A patch of protein made largely of loops poses an awkward chemical problem. Backbone groups and polar side chains that are comfortable in water lie right beside oily surfaces, and a binder has to cover the oily parts while replacing the hydrogen bonds it displaces. Here the patch belongs to a peptidase from Bacillaceae, and the binder is a 90-residue miniprotein. Every structure and outcome described here is a prediction, with no binding measurement behind it.

The target sequence: MKLTEIKKSYDVIIPCGSACTPTLNLRRLGLRRFSLPLDWVYTESFAEVARLYKNQFKEYMELRNLTLVDGSGTYFDDDVDINAVNTYLVRDNHYKVTSVHDFPILPDKEWFETYPYFKENLDKRIARFNETINNSDSILFVRWSTKYDQAYLFHQAMQDMLKEKEFNVLILVPSDEATSISELEWNLENVCVLEVPNQIWDEAIWDHVYSGIQLNSLD

The starting binder: SREEELLEGLEELVRRFRVAYLEGNEVTRREFIQEFVRLLSKFYPGAFMPKEDSDDLFSLLEEYLESGDERVIEEIKEFVREFLKSQRNQ

Co-folded model of the target and the binder:
């Protein structure tokens, strides 16, 4: 599928990793209306994202599946400037997804003491994801970094899950050698694959890729 | 540029930690990386630093703390440039 065919209006645009930069640029460009469950996480595997969606988030981020990973981020909420607070990195071993922005490092508190607040907010985002999927007739998924075999599995899973709903998948494959954006021929229906310079923070890449993509009116 | 401003702030941060080190204060990986990640997030919202990158960056800081060699500051800056260049928001 060519990039020009992707550049249309959708009922929802769903960032699905591998990082939060697709989400940041959707928000910056007015292509995001509300919070979704994978907006601010690191996802190691696109096939695991497919499994997570197929399982309807069953067992996702359950406390018994969480492990503390060494490293640091900053606390991030859509509604506030909170980058002054560091976070723990917390990995869900069931789906290989790492929370980067959800567990603040607070004085005199253990990492898990904020889990009830985290879980309450996550459950709201999951409920909204399920409602959005059910109410949408046209969906765009956006992924930074994957391989052909992972994209194939994701595409199959979405065909099974979404049935008669229209969906497209936009994939950006970073390359150290690429100096411009070009299309790759993976020959997957409804999947647009772009080779891009390996510069995830370059807003010009996202401006070019997202240009001409719109959200349908809610009316 | 945004990158140049970050690297300028990084150099200032590195020099502050050397002053603390020379004054006999403990310098920890956790404190340095947390301060760096807060600095990083001012310019690159949503950025984070996983353990492997944190360990490597802190090893460069330790080399500077012990040697005082100004060339190590440039190695630290180059490490961060490469970190930003290929990041998937690890």
């Amino acid at each position: 599928m060519k990039l020009t065919e992707i550049k249309k209006s959708y009922d929802v645009i769903i960032p699905c990793g591998s990082a939060c930069t697709p989400t940041l640029n959707l928000r910056r460009l007015g292509l995001r209306r509300f919070s979704l469950p994978l907006d601010w996480v690191y996802t190691e595997s696109f096939a695991e994202v497919a499994r997570l969606y197929k399982n309807q988030f069953k067992e996702y981020m359950e406390l018994r599946n969480l492990t503390l990973v060494d490293g640091s981020g900053t606390y991030f909420d859509d509604d506030v400037d909170i980058n002054a607070v560091n976070t723990y990195l917390v990995r869900d071993n069931h789906y290989k997804v790492t929370s980067v922005h959800d567990f603040p490092i607070l004085p005199d508190k253990e990492w898990f003491e904020t889990y009830p607040y985290f879980k309450e907010n996550l459950d709201k985002r999951i409920a909204r994801f399920n409602e959005t999927i059910n109410n949408s007739d046209s969906i765009l998924f956006v992924r930074w970094s994957t391989k052909y075999d992972q994209a194939y599995l994701f595409h199959q899973a979405m065909q099974d899950m979404l049935k008669e709903k229209e969906f497209n998948v936009l994939i950006l494959v970073p390359s150290d050698e690429a100096t411009s954006i070009s299309e790759l021929e993976w020959n997957l229906e409804n999947v647009c694959v772009l080779e891009v310079p390996n510069q995830i923070w370059d807003e010009a890449i996202w401006d070019h890729v997202y240009s001409g993509i719109q959200l349908n009116s809610l009316d | 540029s945004r990158e140049e401003e970050l690297l300028e702030g990084l150099e200032e941060l590195v020099r502050r930690f050397r002053v603390a080190y020379l004054e006999g204060n403990e310098v920890t990986r956790r404190e340095f990386i947390q301060e760096f990640v807060r600095l990083l997030s001012k310019f690159y919202p949503g950025a984070f630093m996983p353990k492997e990158d944190s360990d490597d960056l802190f090893s460069l800081l330790e080399e500077y703390l012990e040697s005082g060699d100004e060339r190590v500051i440039e190695e630290i800056k180059e490490f961060v440039r490469e970190f930003l260049k290929s990041q998937r928001n690890q």

At the outset, the binder's second helix lies against the target's S72, G73, T74, A84 and N86. The loop after it reaches target residues Y42, L89, V100, H101 and W201, and the third helix begins beside the target's D70. Each round makes a swap or two in the parent sequence, meaning the best design so far, and is judged against it. Swaps always refer to binder positions.

Round one pairs S41N in helix 2 with K51T in helix 3, and the result is inferior by the score. Asparagine adds a hydrogen bond to the target's T74, where serine only packed. Threonine still hydrogen bonds to the target's D70 but cannot make lysine's salt bridge, and the binder's R29 loses its own bridge to D70. The lost charge pairing may be the cost, though neither swap is tested alone.

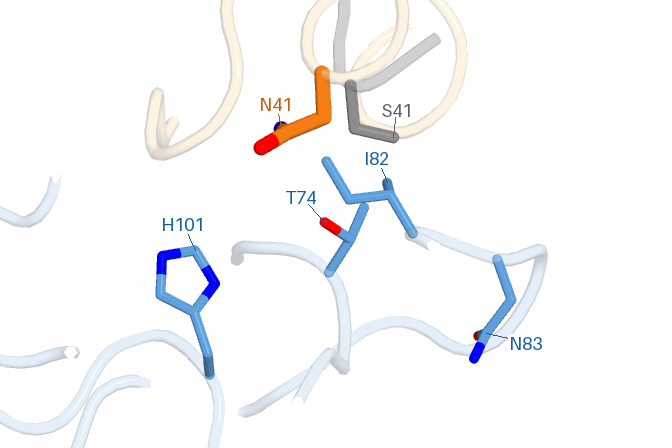
S41N near target T74, N83 and H101, with the old side chain gray, the new one orange and target residues blue. These views use one predicted model apiece and draw its polar contacts as dashes; the text goes by what most predictions agree on, which may be fewer bonds.

R88L, in the binder's tail, leaves the score about level. Arginine only grazes the target's Y42, W144 and I200, whereas leucine rests on A19 and Y42 and makes a backbone hydrogen bond to S18. These extra contacts bring no clear gain, so the parent sequence keeps its arginine.

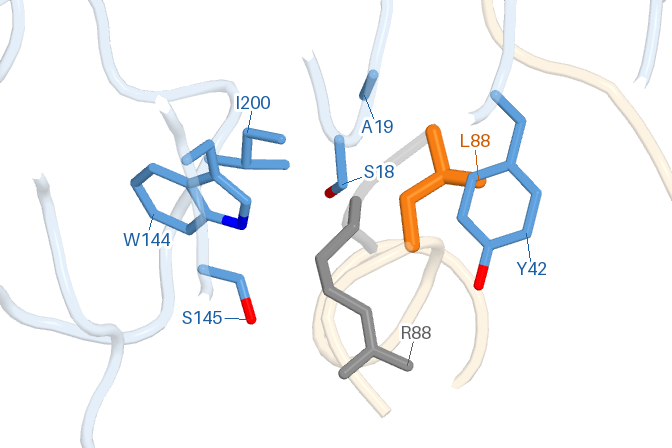
R88L among target S18, A19, Y42, W144 and I200.

Back in helix 2, R38Q is inferior by the score. Like arginine, glutamine lies against the target's A84 and N86 and hydrogen bonds to N86, and it adds a bond to the A84 backbone. But it is shorter and uncharged, and the salt bridge from binder R29 to target D70 disappears. Local hydrogen bonds alone do not seem to replace arginine.

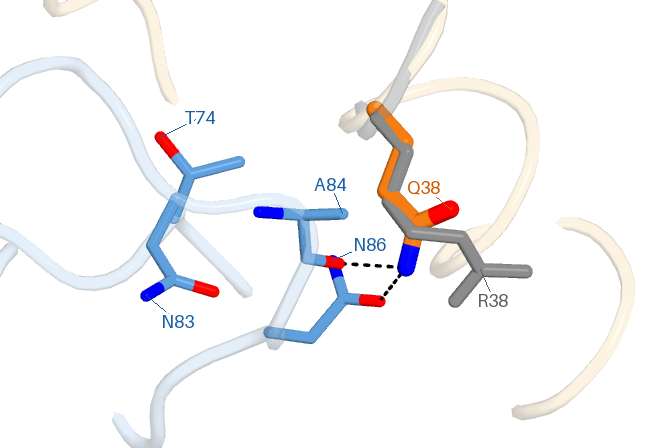
R38Q beside target T74, N83, A84 and N86.

The loop swap A47T also proves inferior. Alanine and threonine both sit against the target's W201, so the contacts do not explain the difference. Possibly a branched, partly polar side chain fits beside the indole ring less comfortably than a lone methyl group.

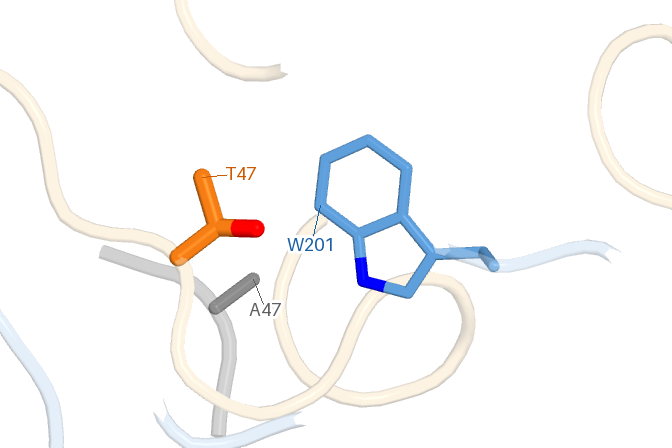
A47T next to target W201.

One position along, F48L is far inferior by the score. Phenylalanine nestles among the target's Y42, L89 and V100, and with leucine the complex can no longer be modelled reliably. Since leucine is also hydrophobic, the likely need is for the size and flat shape of the ring.

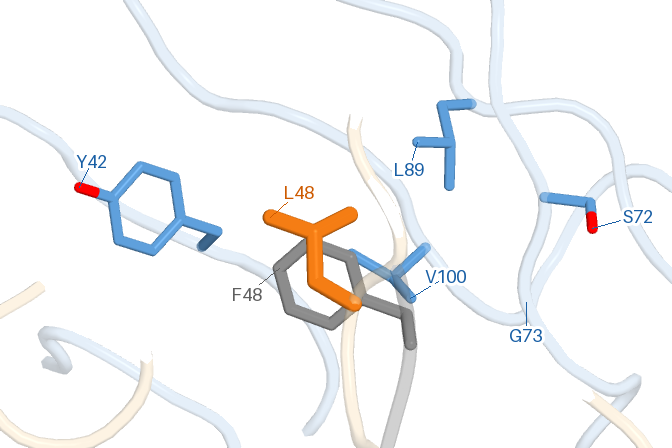
F48L with target Y42, L89 and V100.

Combining A47I with K51R gives a design that the score rates as inferior. Isoleucine still touches the target's W201, and arginine reproduces lysine's packing, backbone hydrogen bond and salt bridge with D70. The contacts offer no explanation, and either swap could be responsible, although a branched residue at 47 has already fared poorly alone.

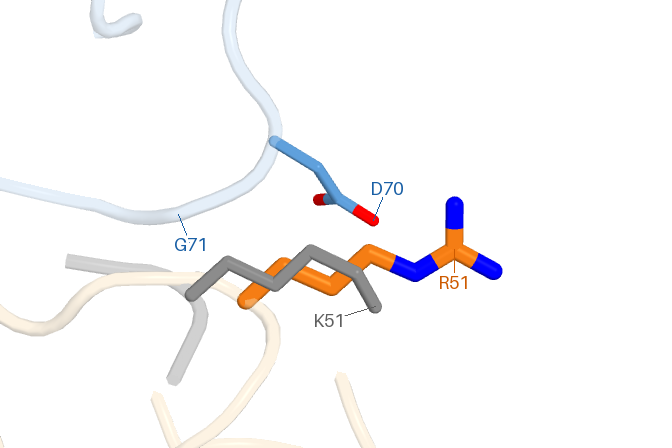
K51R beside target D70 and G71.

With R38E, the design is inferior by a wide margin. Arginine's contacts with the target's A84 and N86 give way to a complex whose arrangement is uncertain. The swap shortens the side chain and reverses its charge, which could be unwelcome at a site containing the acidic D70 and D81.

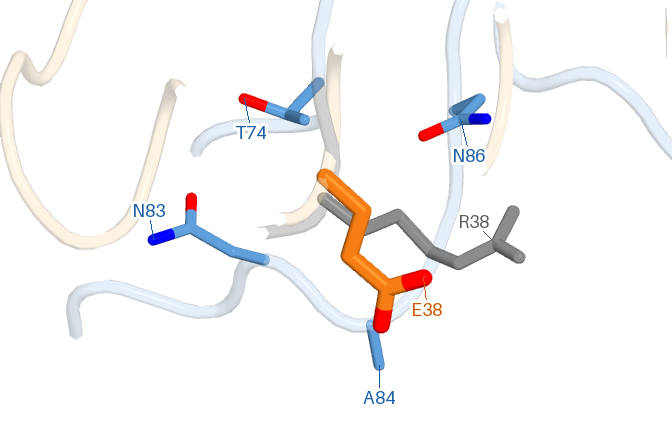
R38E near target T74, N83, A84 and N86.

R88P makes no real difference to the score. Proline barely reaches the target's Y42, trimming an already faint set of arginine contacts, while binder Q87 settles against target I200. With three such different residues performing alike, this tail position appears to contribute little, and the swap is not kept.

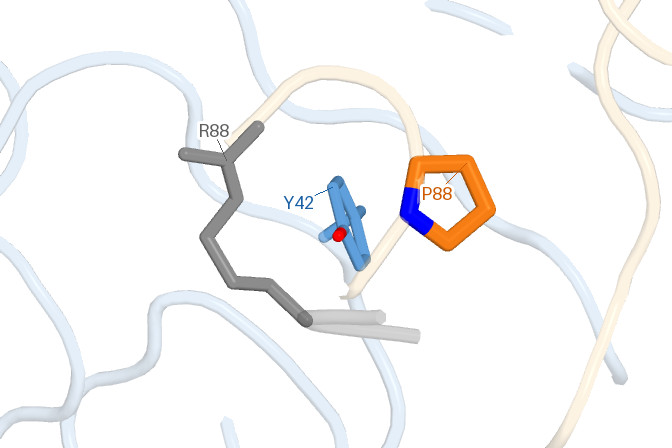
R88P near target Y42, with the old binder laid onto the new pose.

The score is similarly indifferent to M49Q, in the loop after helix 2. Both residues hydrogen bond to the target's S72 backbone to backbone, an interaction that needs no particular side-chain group. That probably explains why a polar residue can stand in for an oily one. Methionine stays.

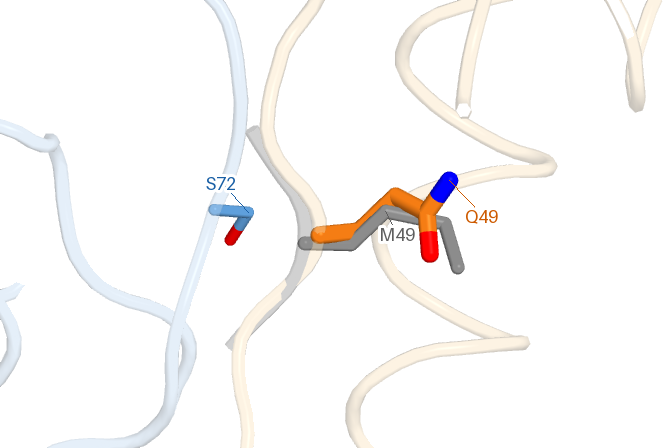
M49Q beside target S72.

R38Y comes out far inferior. No trustworthy placement of the binder remains to compare with arginine's fit against the target's A84 and N86. Tyrosine can both pack and hydrogen bond, but its rigid, neutral ring presumably cannot follow the path of a flexible, charged chain.

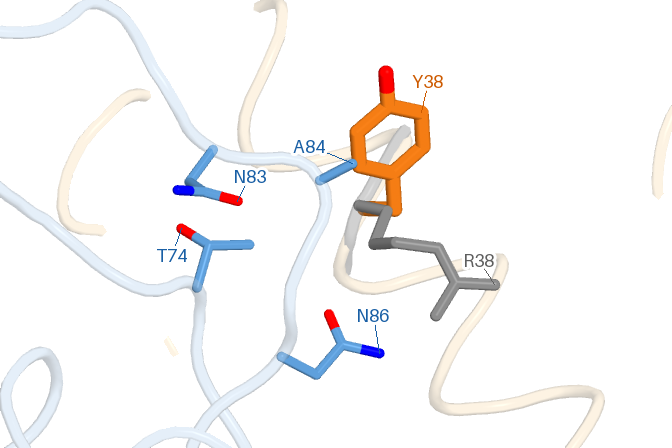
R38Y near target T74, N83, A84 and N86.

By the score, R38K is inferior too, though less severely. Lysine keeps the positive charge, lies on the target's A84 and N86, and bonds to the A84 backbone. It loses the hydrogen bond to N86, and the bridge from binder R29 to target D70 goes again. Taken together, the swaps at 38 suggest that arginine's combination of reach, charge and multiple hydrogen bond donors is what suits this spot.

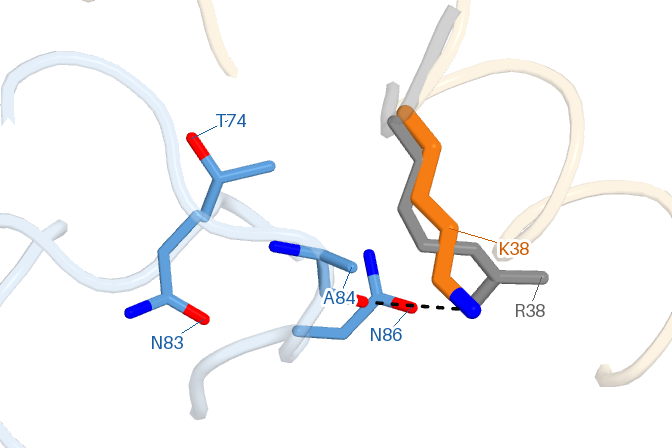
R38K beside target T74, N83, A84 and N86.

F48T yields a design far inferior to the parent sequence. As with leucine, the docking becomes unreliable once phenylalanine's ring is taken from between the target's Y42, L89 and V100. Threonine is smaller still and partly polar, which supports the idea that the ring serves as an anchor.

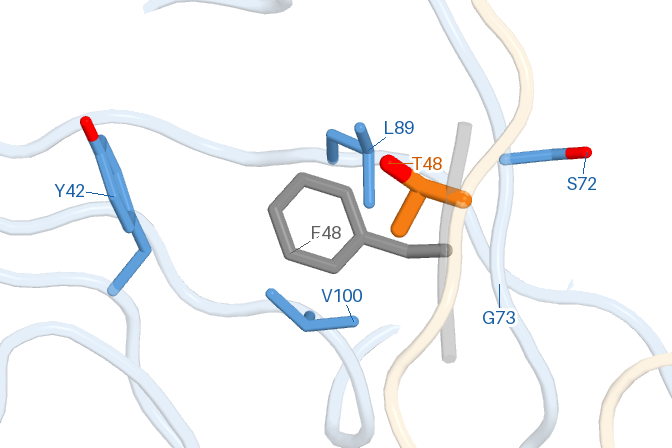
F48T with target Y42, L89 and V100.

K51P, at the start of helix 3, is superior by the score and enters the parent sequence. Proline gives up both the salt bridge and the backbone-to-backbone hydrogen bond with the target's D70, and instead packs against V69 and D70. Proline often suits the first turn of a helix, so added rigidity and a snug nonpolar contact may outweigh an exposed charge pair. The lysine salt bridge is evidently dispensable.

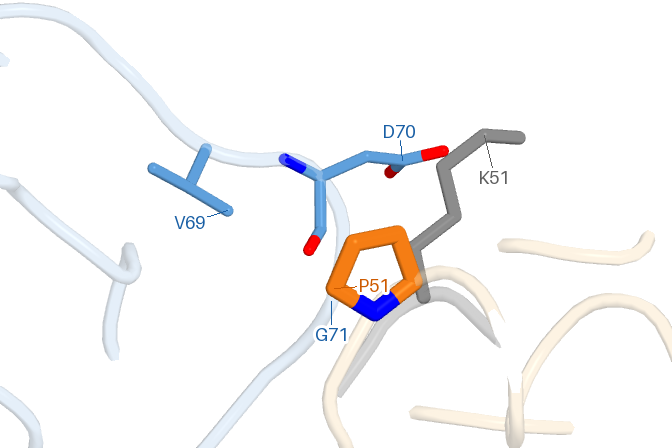
K51P against target V69, D70 and G71.

In helix 2, V37L is greatly inferior to the new parent sequence. Valine lies on the target's S72 and G73, and the leucine version has no dependable binding geometry. Glycine lets a partner come right up to the backbone, so even one extra carbon may push the helix away.

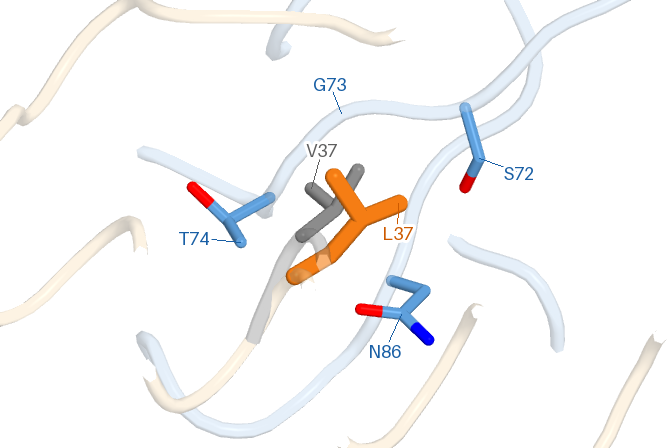
V37L facing target S72, G73, T74 and N86.

The score finds Q34N superior, and it is carried forward alongside K51P. Asparagine retains glutamine's packing and backbone hydrogen bond with the target's N86 and adds a hydrogen bond to S72. Shortening the side chain by one carbon seems to put the same amide group where it can help link two stretches of the target.

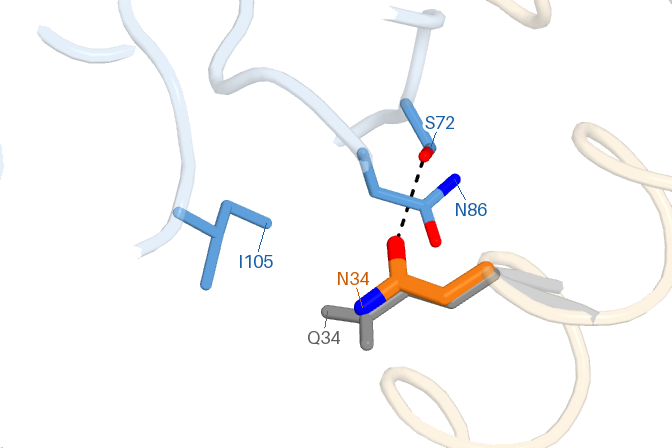
Q34N with target S72, N86 and I105.

M49I turns out inferior by the score. The backbone hydrogen bond with the target's S72 survives and isoleucine adds packing there, so no lost contact accounts for the result. Methionine and glutamine are both unbranched near the backbone, and isoleucine's branch may strain the loop.

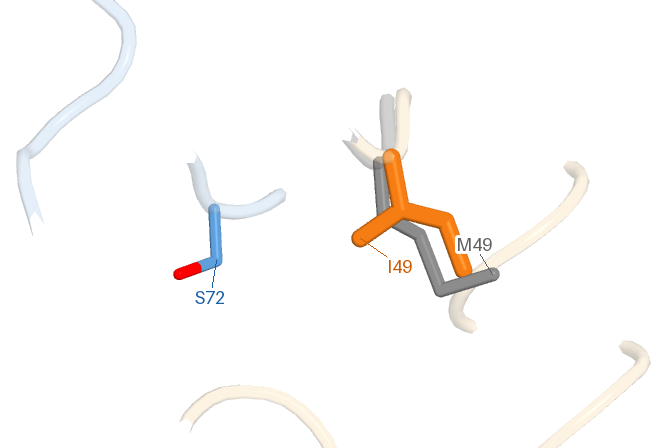
M49I beside target S72.

Together, S41A in helix 2 and P50G in the loop are superior, and both join the parent sequence. Serine, which by now hydrogen bonds to the target's T74, gives way to an alanine that simply packs there. Position 50 only brushes target D70, G71 and L89 either way, but binder G46 gains a backbone hydrogen bond to target D81. Alanine favors helices and glycine may let the loop settle, though the credit cannot be divided between them.

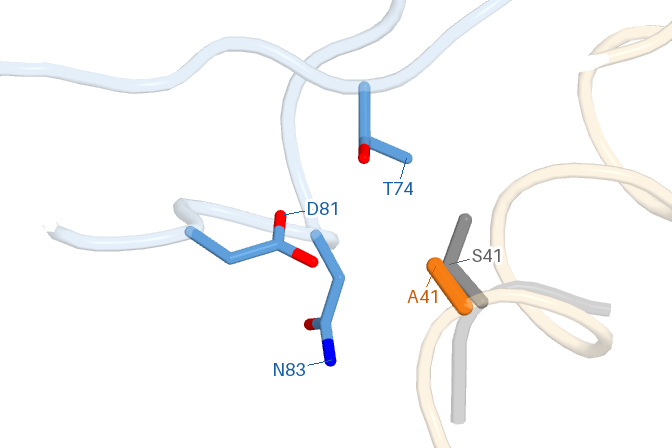
S41A near target T74, D81 and N83.

P51M is far inferior by the score, so proline stays. Methionine restores the backbone-to-backbone hydrogen bond with the target's D70 but loses the packing on V69, and the bond from binder G46 to target D81 vanishes too. This fits the inference that proline's compact, rigid ring matters more here than a bond to D70, perhaps by holding the preceding loop in shape.

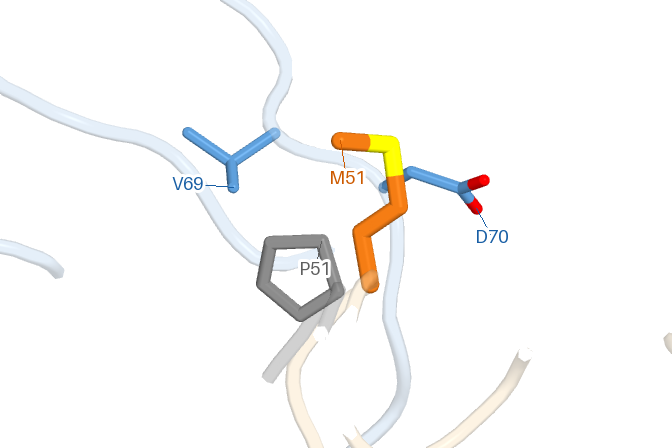
P51M beside target V69 and D70.

The best design overall carries Q34N, S41A, P50G and K51P. It is far superior to the starting binder by the score, and its interface is predicted with confidence.

Its sequence: SREEELLEGLEELVRRFRVAYLEGNEVTRREFINEFVRLLAKFYPGAFMGPEDSDDLFSLLEEYLESGDERVIEEIKEFVREFLKSQRNQ

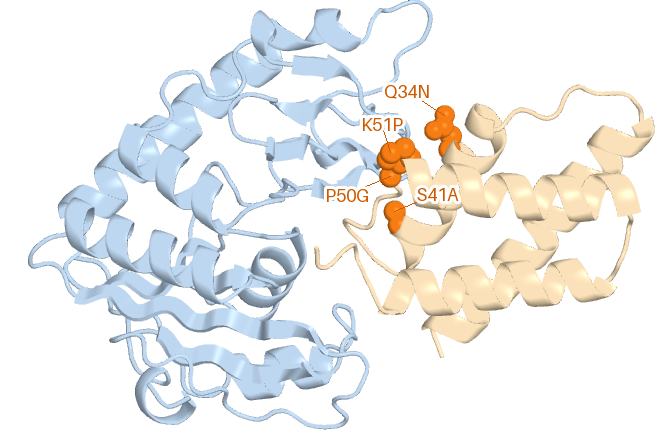
The whole final complex, with the target pale blue, the binder pale orange and side chains that differ from the start as orange spheres.

For this target, the predictions favor a binder built around phenylalanine at 48, against the target's Y42, L89 and V100, and arginine at 38, along its N83, A84 and N86. Around those anchors they favor compact side chains: valine at 37 over target S72 and G73, asparagine at 34 linking S72 and N86, and alanine at 47 against W201. Alanine at 41, facing target T74, and glycine at 50 are supported as a pair.

The binder's loop should present its backbone to the target, with G46 bonding to D81 and H101 and an unbranched residue at 49 bonding to S72. Proline is preferred at 51, packed on target V69 and D70, while binder R29 supplies a salt bridge to D70. The binder's D55 sits close to that same negative charge, a possible repulsion that remains untested. Position 88 is tolerant.

The changes predicted to hurt are shrinking the ring at 48, replacing the arginine at 38, enlarging 37, branching at 47 or 49, and trading the proline at 51 for a flexible chain. Extra contacts alone are a poor guide, and the modelled interface seems to care most about how each side chain fits.